The binder covered a surface of an OmpA family protein from a Rhodocyclaceae bacterium that consists of one helix, the loops around it and a short stretch of strand. Exposed hydrophobic side chains on that helix lie among charged and polar ones.

Target sequence: MKFGTPIALLFASLLAACATSGPAPEAAPEPAPAPAASPAAETAPPAPAEPELSGELRTLLAESGAQLADGPDGSVRMTLAGSIAFASGSRSVSEPAQPILNRIADGLLEHPGWRVVVEGHTDSVGRELFNQELSLKRAQSVRDYLVARGLDAGKVDAEGRGEHAPIADNATAKGRAANRRIEIIITPAAD

Starting minibinder, 65 residues: DERGYLRRLRRQVEEDLRDPARVAREADDSGDDGEAYRQPRESTDVRAIARRALRYVERRRRELQ

Computed backbone of the complex, before any changes:
């Protein structure tokens, strides 16, 4: 092909030249450190520098029906869509949400050593004042549900975040539905 | 950013406290999005809601310092 002499080919040849290269066996390639297979699994795994939720608890939470993600400081973030957590236009915990929350509460009761913050979130429609209040009241309803299941009221807090922490595009109906959600943040606590 | 949000929320709340009855009348339900609180009810207490929002703003500002 007449274009078949892309200058790039010639450049590739020049790579060889760029090897002002030291002598082939420059000691440089210290193979080093493969052995640095530093034995993350050395004999005794180091205790974590900070508390962690037990692996059994994390498994129970992952199977609750809520979405689970890891957060900072060993925390776990559980997400329920608002359409699952509440009936349309309601602050009360819906019937479909109850088995999910029951599994979360049961796991937490069986595996102590945590604190919980329930966060409510809205989309961007309407007044920020009312969205802040709605998110708080919804978070309180979920918190109260968990406490009624037996969780220590002193270890479960509720926060309304209003519209200020979106996870999706408020310009679309799908994004607004995703932003209308409850997050349950479970953090290890050394109590 | 969250500091910007907290400033806007405080400003809106302080303005809403100047005429709570108007705020209650102007609250709208967006319908298909299902946010029930946008529709005021007879007992909606805008002052109580505003006070809770201001306490939230102040607490978060301290936590962000």
């Amino acid at each position: 092909m007449k274009f078949g002499t892309p200058i790039a080919l010639l450049f590739a040849s020049l790579l060889a030249a760029c090897a002002t290269s030291g002598p082939a066996p420059e000691a440089a390639p210290e193979p080093a450190p493969a052995p640095a297979a530093s034995p993350a699994a050395e004999t005794a795994p180091p205790a974590p520098a900070e508390p962690e939720l037990s692996g059994e608890l994390r498994t129970l939470l992952a199977e609750s029906g809520a979405q689970l993600a890891d957060g900072p400081d060993g925390s776990v973030r559980m997400t329920l869509a608002g359409s699952i957590a509440f009936a349309s236009g309601s602050r009360s915990v819906s019937e479909p949400a109850q088995p999910i929350l029951n599994r979360i509460a049961d796991g937490l009761l069986e595996h102590p050593g945590w604190r919980v913050v329930v966060e409510g979130h809205t989309d961007s429609v309407g007044r920020e004042l009312f969205n802040q209040e709605l998110s708080l009241k919804r978070a309180q309803s979920v918190r109260d549900y968990l406490v009624a299941r037996g969780l220590d009221a002193g270890k479960v807090d509720a926060e309304g975040r209003g519209e200020h922490a979106p996870i999706a595009d408020n310009a679309t109906a799908k994004g607004r539905a995703a932003n209308r959600r409850i997050e349950i943040i479970i953090t290890p606590a050394a109590d | 950013d969250e500091r910007g949000y907290l400033r806007r929320l405080r400003r809106q709340v302080e303005e809403d406290l100047r005429d709570p009855a108007r705020v209650a009348r102007e609250a709208d339900d967006s319908g298909d999005d299902g946010e029930a609180y946008r529709q005021p009810r007879e007992s909606t207490d805008v002052r109580a809601i505003a006070r809770r929002a201001l306490r939230y703003v102040e607490r978060r500002r301290r936590e962000l310092q």

Binder helices 1 and 4 met target Leu129 and Gln132, helix 2 lay against target Arg127 and Phe130, and helix 3 reached target Leu134. All structures and effects on binding were computed rather than measured. Each variant was made from, and compared with, the best design so far, termed the baseline.

## Variant 1: V46W

Given V46W, the variant was expected to fall short of the baseline in binding the target. Val46, in binder helix 4, only grazed target Leu129 and Phe130, whereas tryptophan rested against both. Binder Glu63 also came near the like-charged target Glu159. The bulky ring may have disturbed the seating of the helix, and valine was retained.

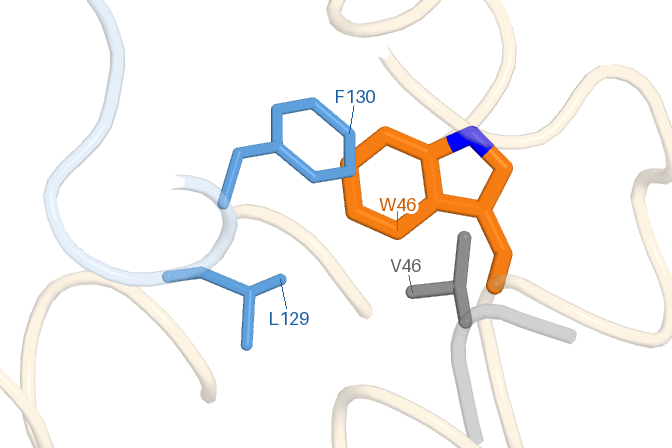
V46W beside target Leu129 and Phe130, with the old side chain gray, the new one orange and target residues blue. Throughout, dashed lines are the polar contacts of just the one model drawn; the text counts only contacts that most of the models share.

## Variant 2: D29A+G34A+Y37R

With the binder carrying D29A+G34A+Y37R, predicted affinity held about steady. In binder helix 3, Tyr37 had covered target Phe130, Glu133 and Leu134, while arginine merely brushed target Val125. Binder positions 29 and 34 made little or no contact in either form. The tyrosine's packing therefore seemed dispensable, although the alanines could have masked a cost. The baseline was unchanged.

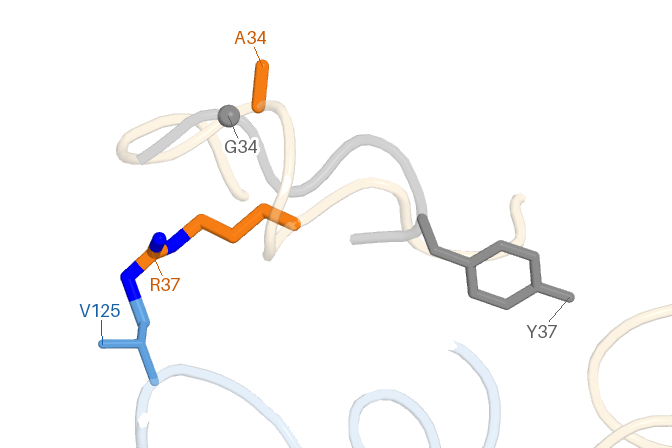
Y37R and G34A with target Val125, the old binder overlaid on the new pose.

## Variant 3: D32E+E35A+P40L

The D32E+E35A+P40L substitutions were predicted to enhance affinity. Pro40, in binder helix 3, had lacked a stable contact, whereas leucine lay against target Glu133 and Leu134. Binder Ala35 gave up the glutamate's contacts with target Leu134, Arg138 and Arg180, but the pose shifted and neighbours took them over. In the binder loop, Glu32 reached Arg180 and Asp33 formed a salt bridge with Arg138, while binder Asp33 and Ala36 met Leu134.

Leucine offers more hydrophobic surface than proline and suits a helix better, a plausible benefit that was not isolated here. This variant became the baseline.

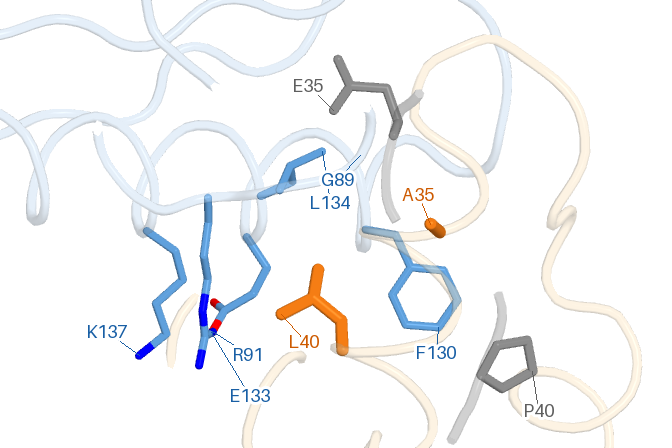
E35A and P40L near target Gly89, Glu133 and Leu134, the old binder overlaid on the new pose.

## Variant 4: Y37L

Given Y37L, the variant was expected to surpass the baseline in binding. Leucine preserved the tyrosine's packing against target Phe130 and Leu134 but lost its hydrogen bond to target Asn131. Binder Leu9 and Gln12 gained contact with target Leu129, while binder Val23 and Ala27 lost contact with target Arg127 and Phe130, respectively. Removing the large ring may have let helix 1 settle closer. Y37L was carried forward.

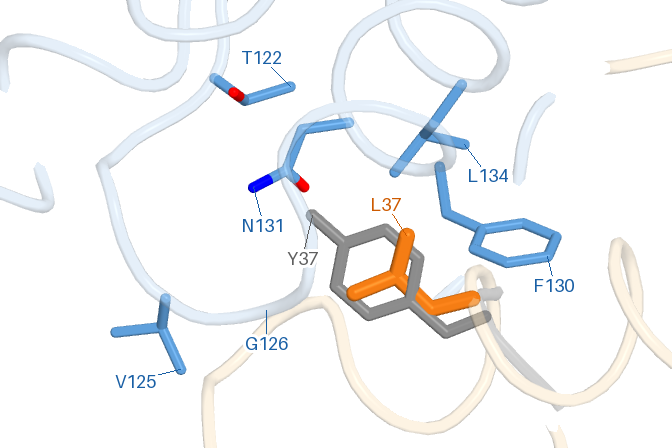
Y37L among target Phe130, Asn131 and Leu134.

## Variant 5: D16A+L37N

With D16A+L37N in the binder, modelled affinity rose. Binder Asn37 stayed against target Phe130 and Leu134 and restored the hydrogen bond to target Asn131, this time from a compact side chain. In helix 1, Ala16 lost the aspartate's salt bridge to target Arg127, but binder Glu15 formed one instead. Binder Ala27 also returned to target Phe130. Either substitution could account for the gain, and both entered the baseline.

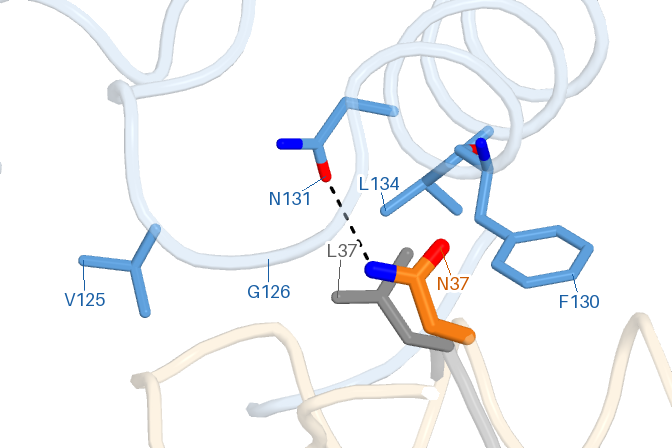
L37N among target Phe130, Asn131 and Leu134.

## Variant 6: L9N+G31I+R52K

The L9N+G31I+R52K substitutions sharply reduced predicted affinity and were not kept. In the baseline, binder Leu9 lay against target Leu129 and Gln132, and loop residue Gly31 skimmed target Val125. Binder Arg52 paired with target Glu133 and touched target Leu136. The variant could not be placed reliably, so its contacts offered no explanation. Lost hydrophobic packing, a less flexible loop and lysine's shorter reach were all possible causes.

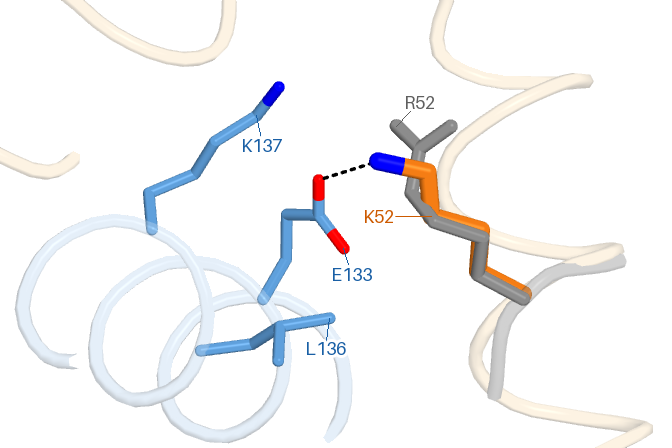
R52K with target Glu133, Leu136 and Lys137.

## Variant 7: Q12E

Given Q12E, the variant was expected to bind about as well as the baseline. In binder helix 1, glutamate kept the glutamine's hydrogen bonds to the backbone of target Glu128 and Leu129. It added a salt bridge to target Arg127 but placed negative charge near Glu128, and the two effects may have cancelled. Gln12 remained.

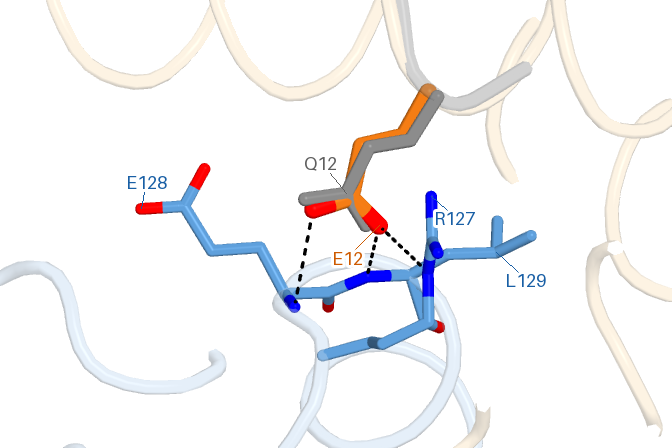
Q12E beside target Arg127, Glu128 and Leu129.

## Variant 8: D28N+A36E+A50D

When the binder carried D28N+A36E+A50D, computed affinity fell steeply. Glu36, in binder helix 3, gained a salt bridge to target Arg138 and a hydrogen bond to the backbone of target Ser90, yet binder Asn37 and Val46 both came away from target Phe130. Binder position 28 still touched target Gly126, and position 50 remained at the fringe of target Leu129, now with a charge. The new polar bonds apparently could not offset poorer hydrophobic coverage, though no single substitution could be blamed. The set was dropped.

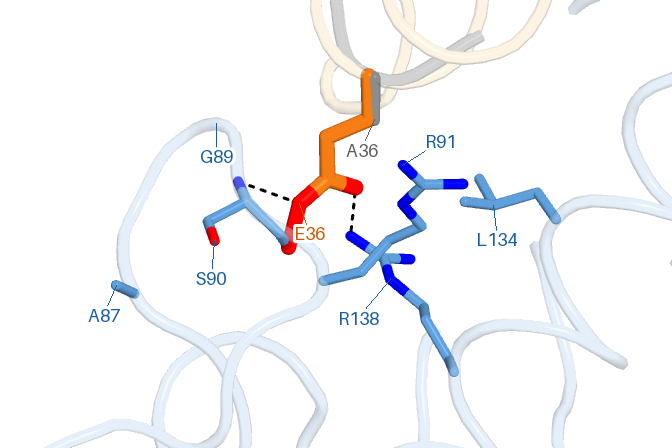
A36E near target Gly89, Ser90, Leu134 and Arg138.

## Variant 9: E32D+L40M

The E32D+L40M substitutions were roughly neutral with respect to predicted affinity. Binder Asp32 added a salt bridge to target Arg180. Binder Met40 kept the leucine's contacts with target Glu133 and Leu134 while trading target Arg91 for Phe130. Both substitutions conserved side-chain character, which may explain the tolerance, and neither was adopted.

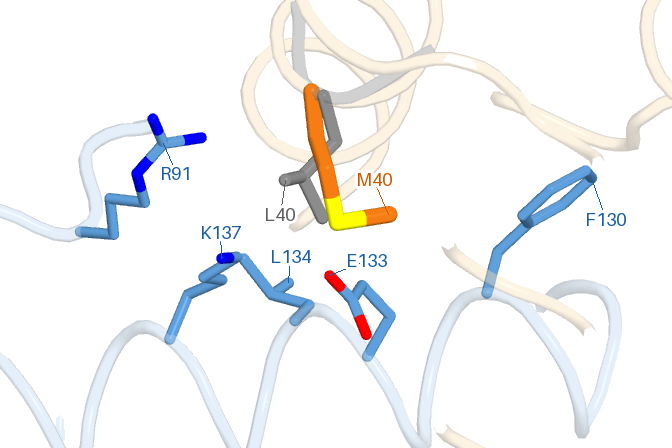
L40M with target Arg91, Phe130, Glu133 and Leu134.

## Variant 10: Q12E+E32D

Given Q12E+E32D, the variant was expected to roughly equal the baseline in binding. Binder Glu12 and Asp32 again formed salt bridges with target Arg127 and Arg180, respectively, and Glu12 again approached target Glu128. Surface ion pairs compete with water and often yield little, a reading consistent with variants 7 and 9. The baseline stood.

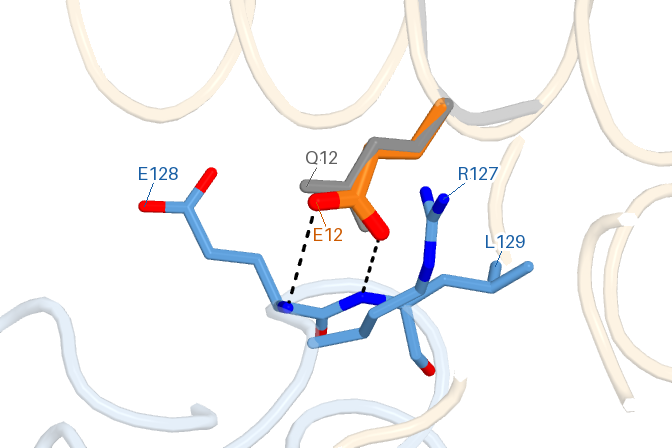
Q12E with target Arg127, Glu128 and Leu129.

## Variant 11: E2Q+Y5N+A16Q

With E2Q+Y5N+A16Q in binder helix 1, predicted affinity dropped greatly. Binder Tyr5 had spanned target Glu128 and His164 and hydrogen-bonded to target Gln132, but asparagine kept only the His164 contact. Binder Gln2 lost the glutamate's contact with that histidine. Although binder Gln16 met target Leu129 and binder Leu9 reached His164, binder Ala27 left target Phe130. Loss of the tyrosine was a likely contributor, but it was not tested alone. None of the three was retained.

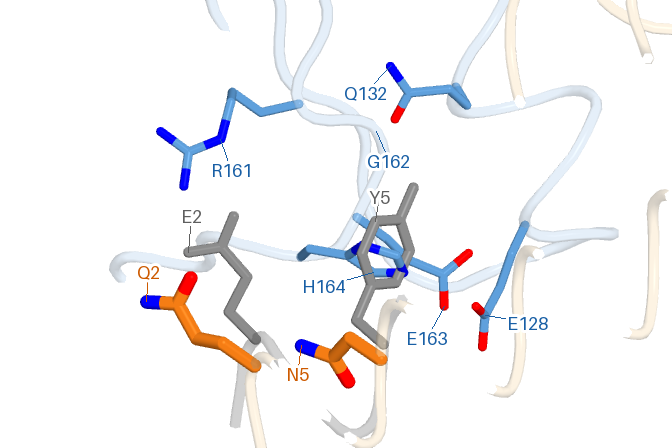
Y5N and E2Q near target Glu128, Gln132, Arg161 and His164.

## Variant 12: N37R

The N37R substitution was essentially neutral for modelled affinity. Like asparagine, arginine touched target Phe130 and hydrogen-bonded to target Asn131. It exchanged packing against target Leu134 for a hydrogen bond to the backbone of target Val125, apparently an even trade. The position could thus accommodate a long, flexible side chain, but Asn37 stayed.

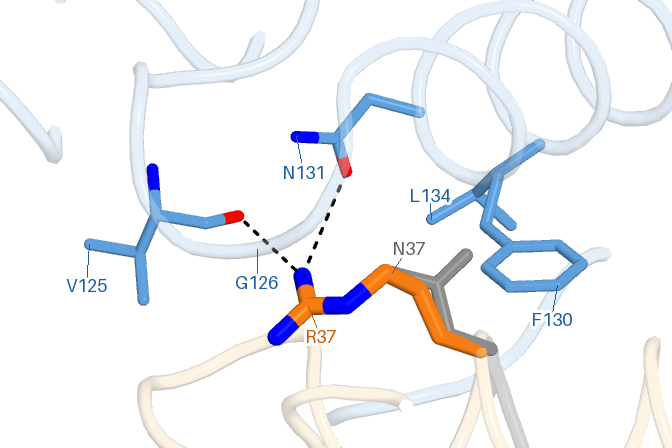
N37R among target Val125, Phe130, Asn131 and Leu134.

## Variant 13: V13N+E15Y+D28E

Given V13N+E15Y+D28E, the variant was expected to bind less well than the baseline. Binder Tyr15 lost the glutamate's salt bridge to target Arg127 and found no lasting partner. Binder Asn13 lay more fully against target Leu129 than valine had, while binder Glu28 loosened its contact with target Gly126. Binder Arg8 and Gln12 also lost contacts with target Glu128, including a backbone hydrogen bond from Gln12. These changes suggested a less well seated helix 1, and the set was discarded.

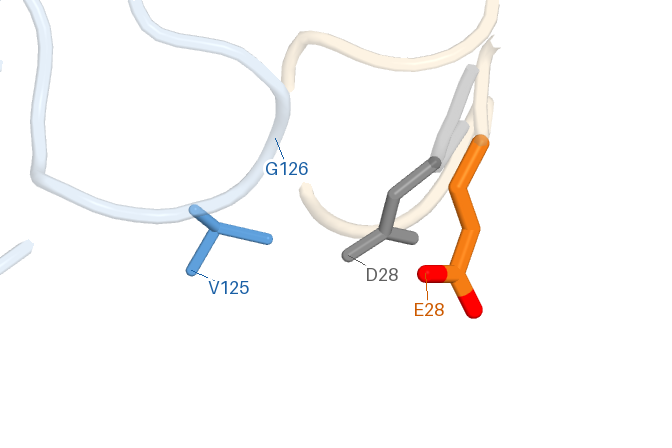
D28E beside target Val125 and Gly126.

## Variant 14: N37H+L40I

With the binder carrying N37H+L40I, computed affinity stayed about level. Binder His37 reproduced the asparagine's packing against target Phe130 and Leu134 and its hydrogen bond to target Asn131. Binder Ile40 held target Glu133 and Leu134 but no longer reached target Arg91. Preserving the contacts with the target helix probably sufficed. The baseline was kept.

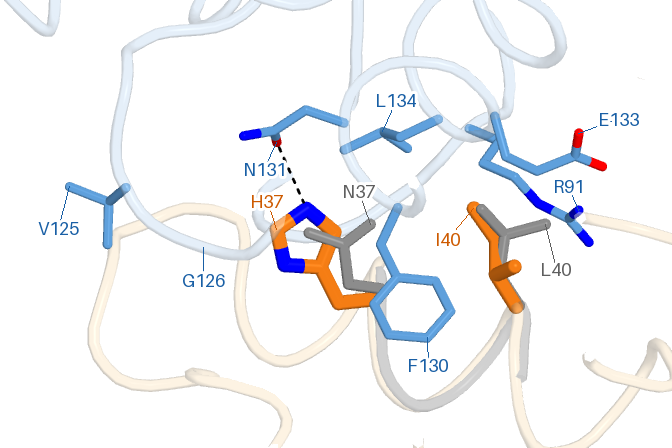
N37H and L40I with target Phe130, Asn131, Glu133 and Leu134.

## Variant 15: E63K

The E63K substitution was predicted to leave affinity about unchanged. Near the end of binder helix 4, neither side chain engaged the target consistently, which probably made the charge reversal unimportant. It was not carried forward.

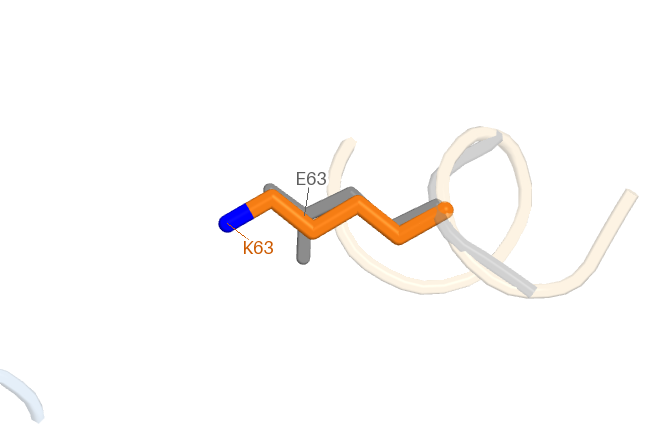
E63K, with no target residue near enough to be drawn.

## The final design and the target's preferences

The best design overall was variant 5, which differed from the start by D16A+D32E+E35A+Y37N+P40L. It was predicted to bind far better than the start, with a confidently modelled interface.

Final sequence: DERGYLRRLRRQVEEALRDPARVAREADDSGEDGAANRQLRESTDVRAIARRALRYVERRRRELQ

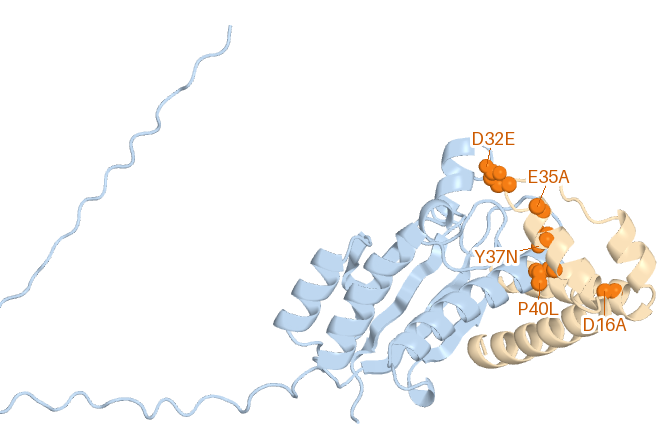
The final complex, with the target pale blue, the binder pale orange and side chains that differ from the start as orange spheres.

The predictions favored covering target Leu129, Phe130 and Leu134 with moderately sized hydrophobic side chains, supplied by binder Leu9, Val23, Leu40, Val46 and Ile49. Methionine and isoleucine also served at position 40. At binder position 37, leucine outranked tyrosine, and in the final background asparagine, histidine and arginine fared alike, each touching target Phe130 and hydrogen-bonding to target Asn131.

Around this core, the favored design had an aromatic residue at position 5 against target Glu128 and His164, glutamine at 12 (or equally glutamate) bonded to the target backbone, and a small residue at 36. Binder Glu15, Asp33 and Arg52 complemented the charges of target Arg127, Arg138 and Glu133, respectively. Support for most of these positions came from contacts or combined substitutions only.

The predictions argued against tryptophan at binder position 46 and against combinations that put asparagine at 5 or 9, placed acids at 36 and 50, or removed Glu15. Extra salt bridges from positions 12 and 32 brought no clear predicted gain.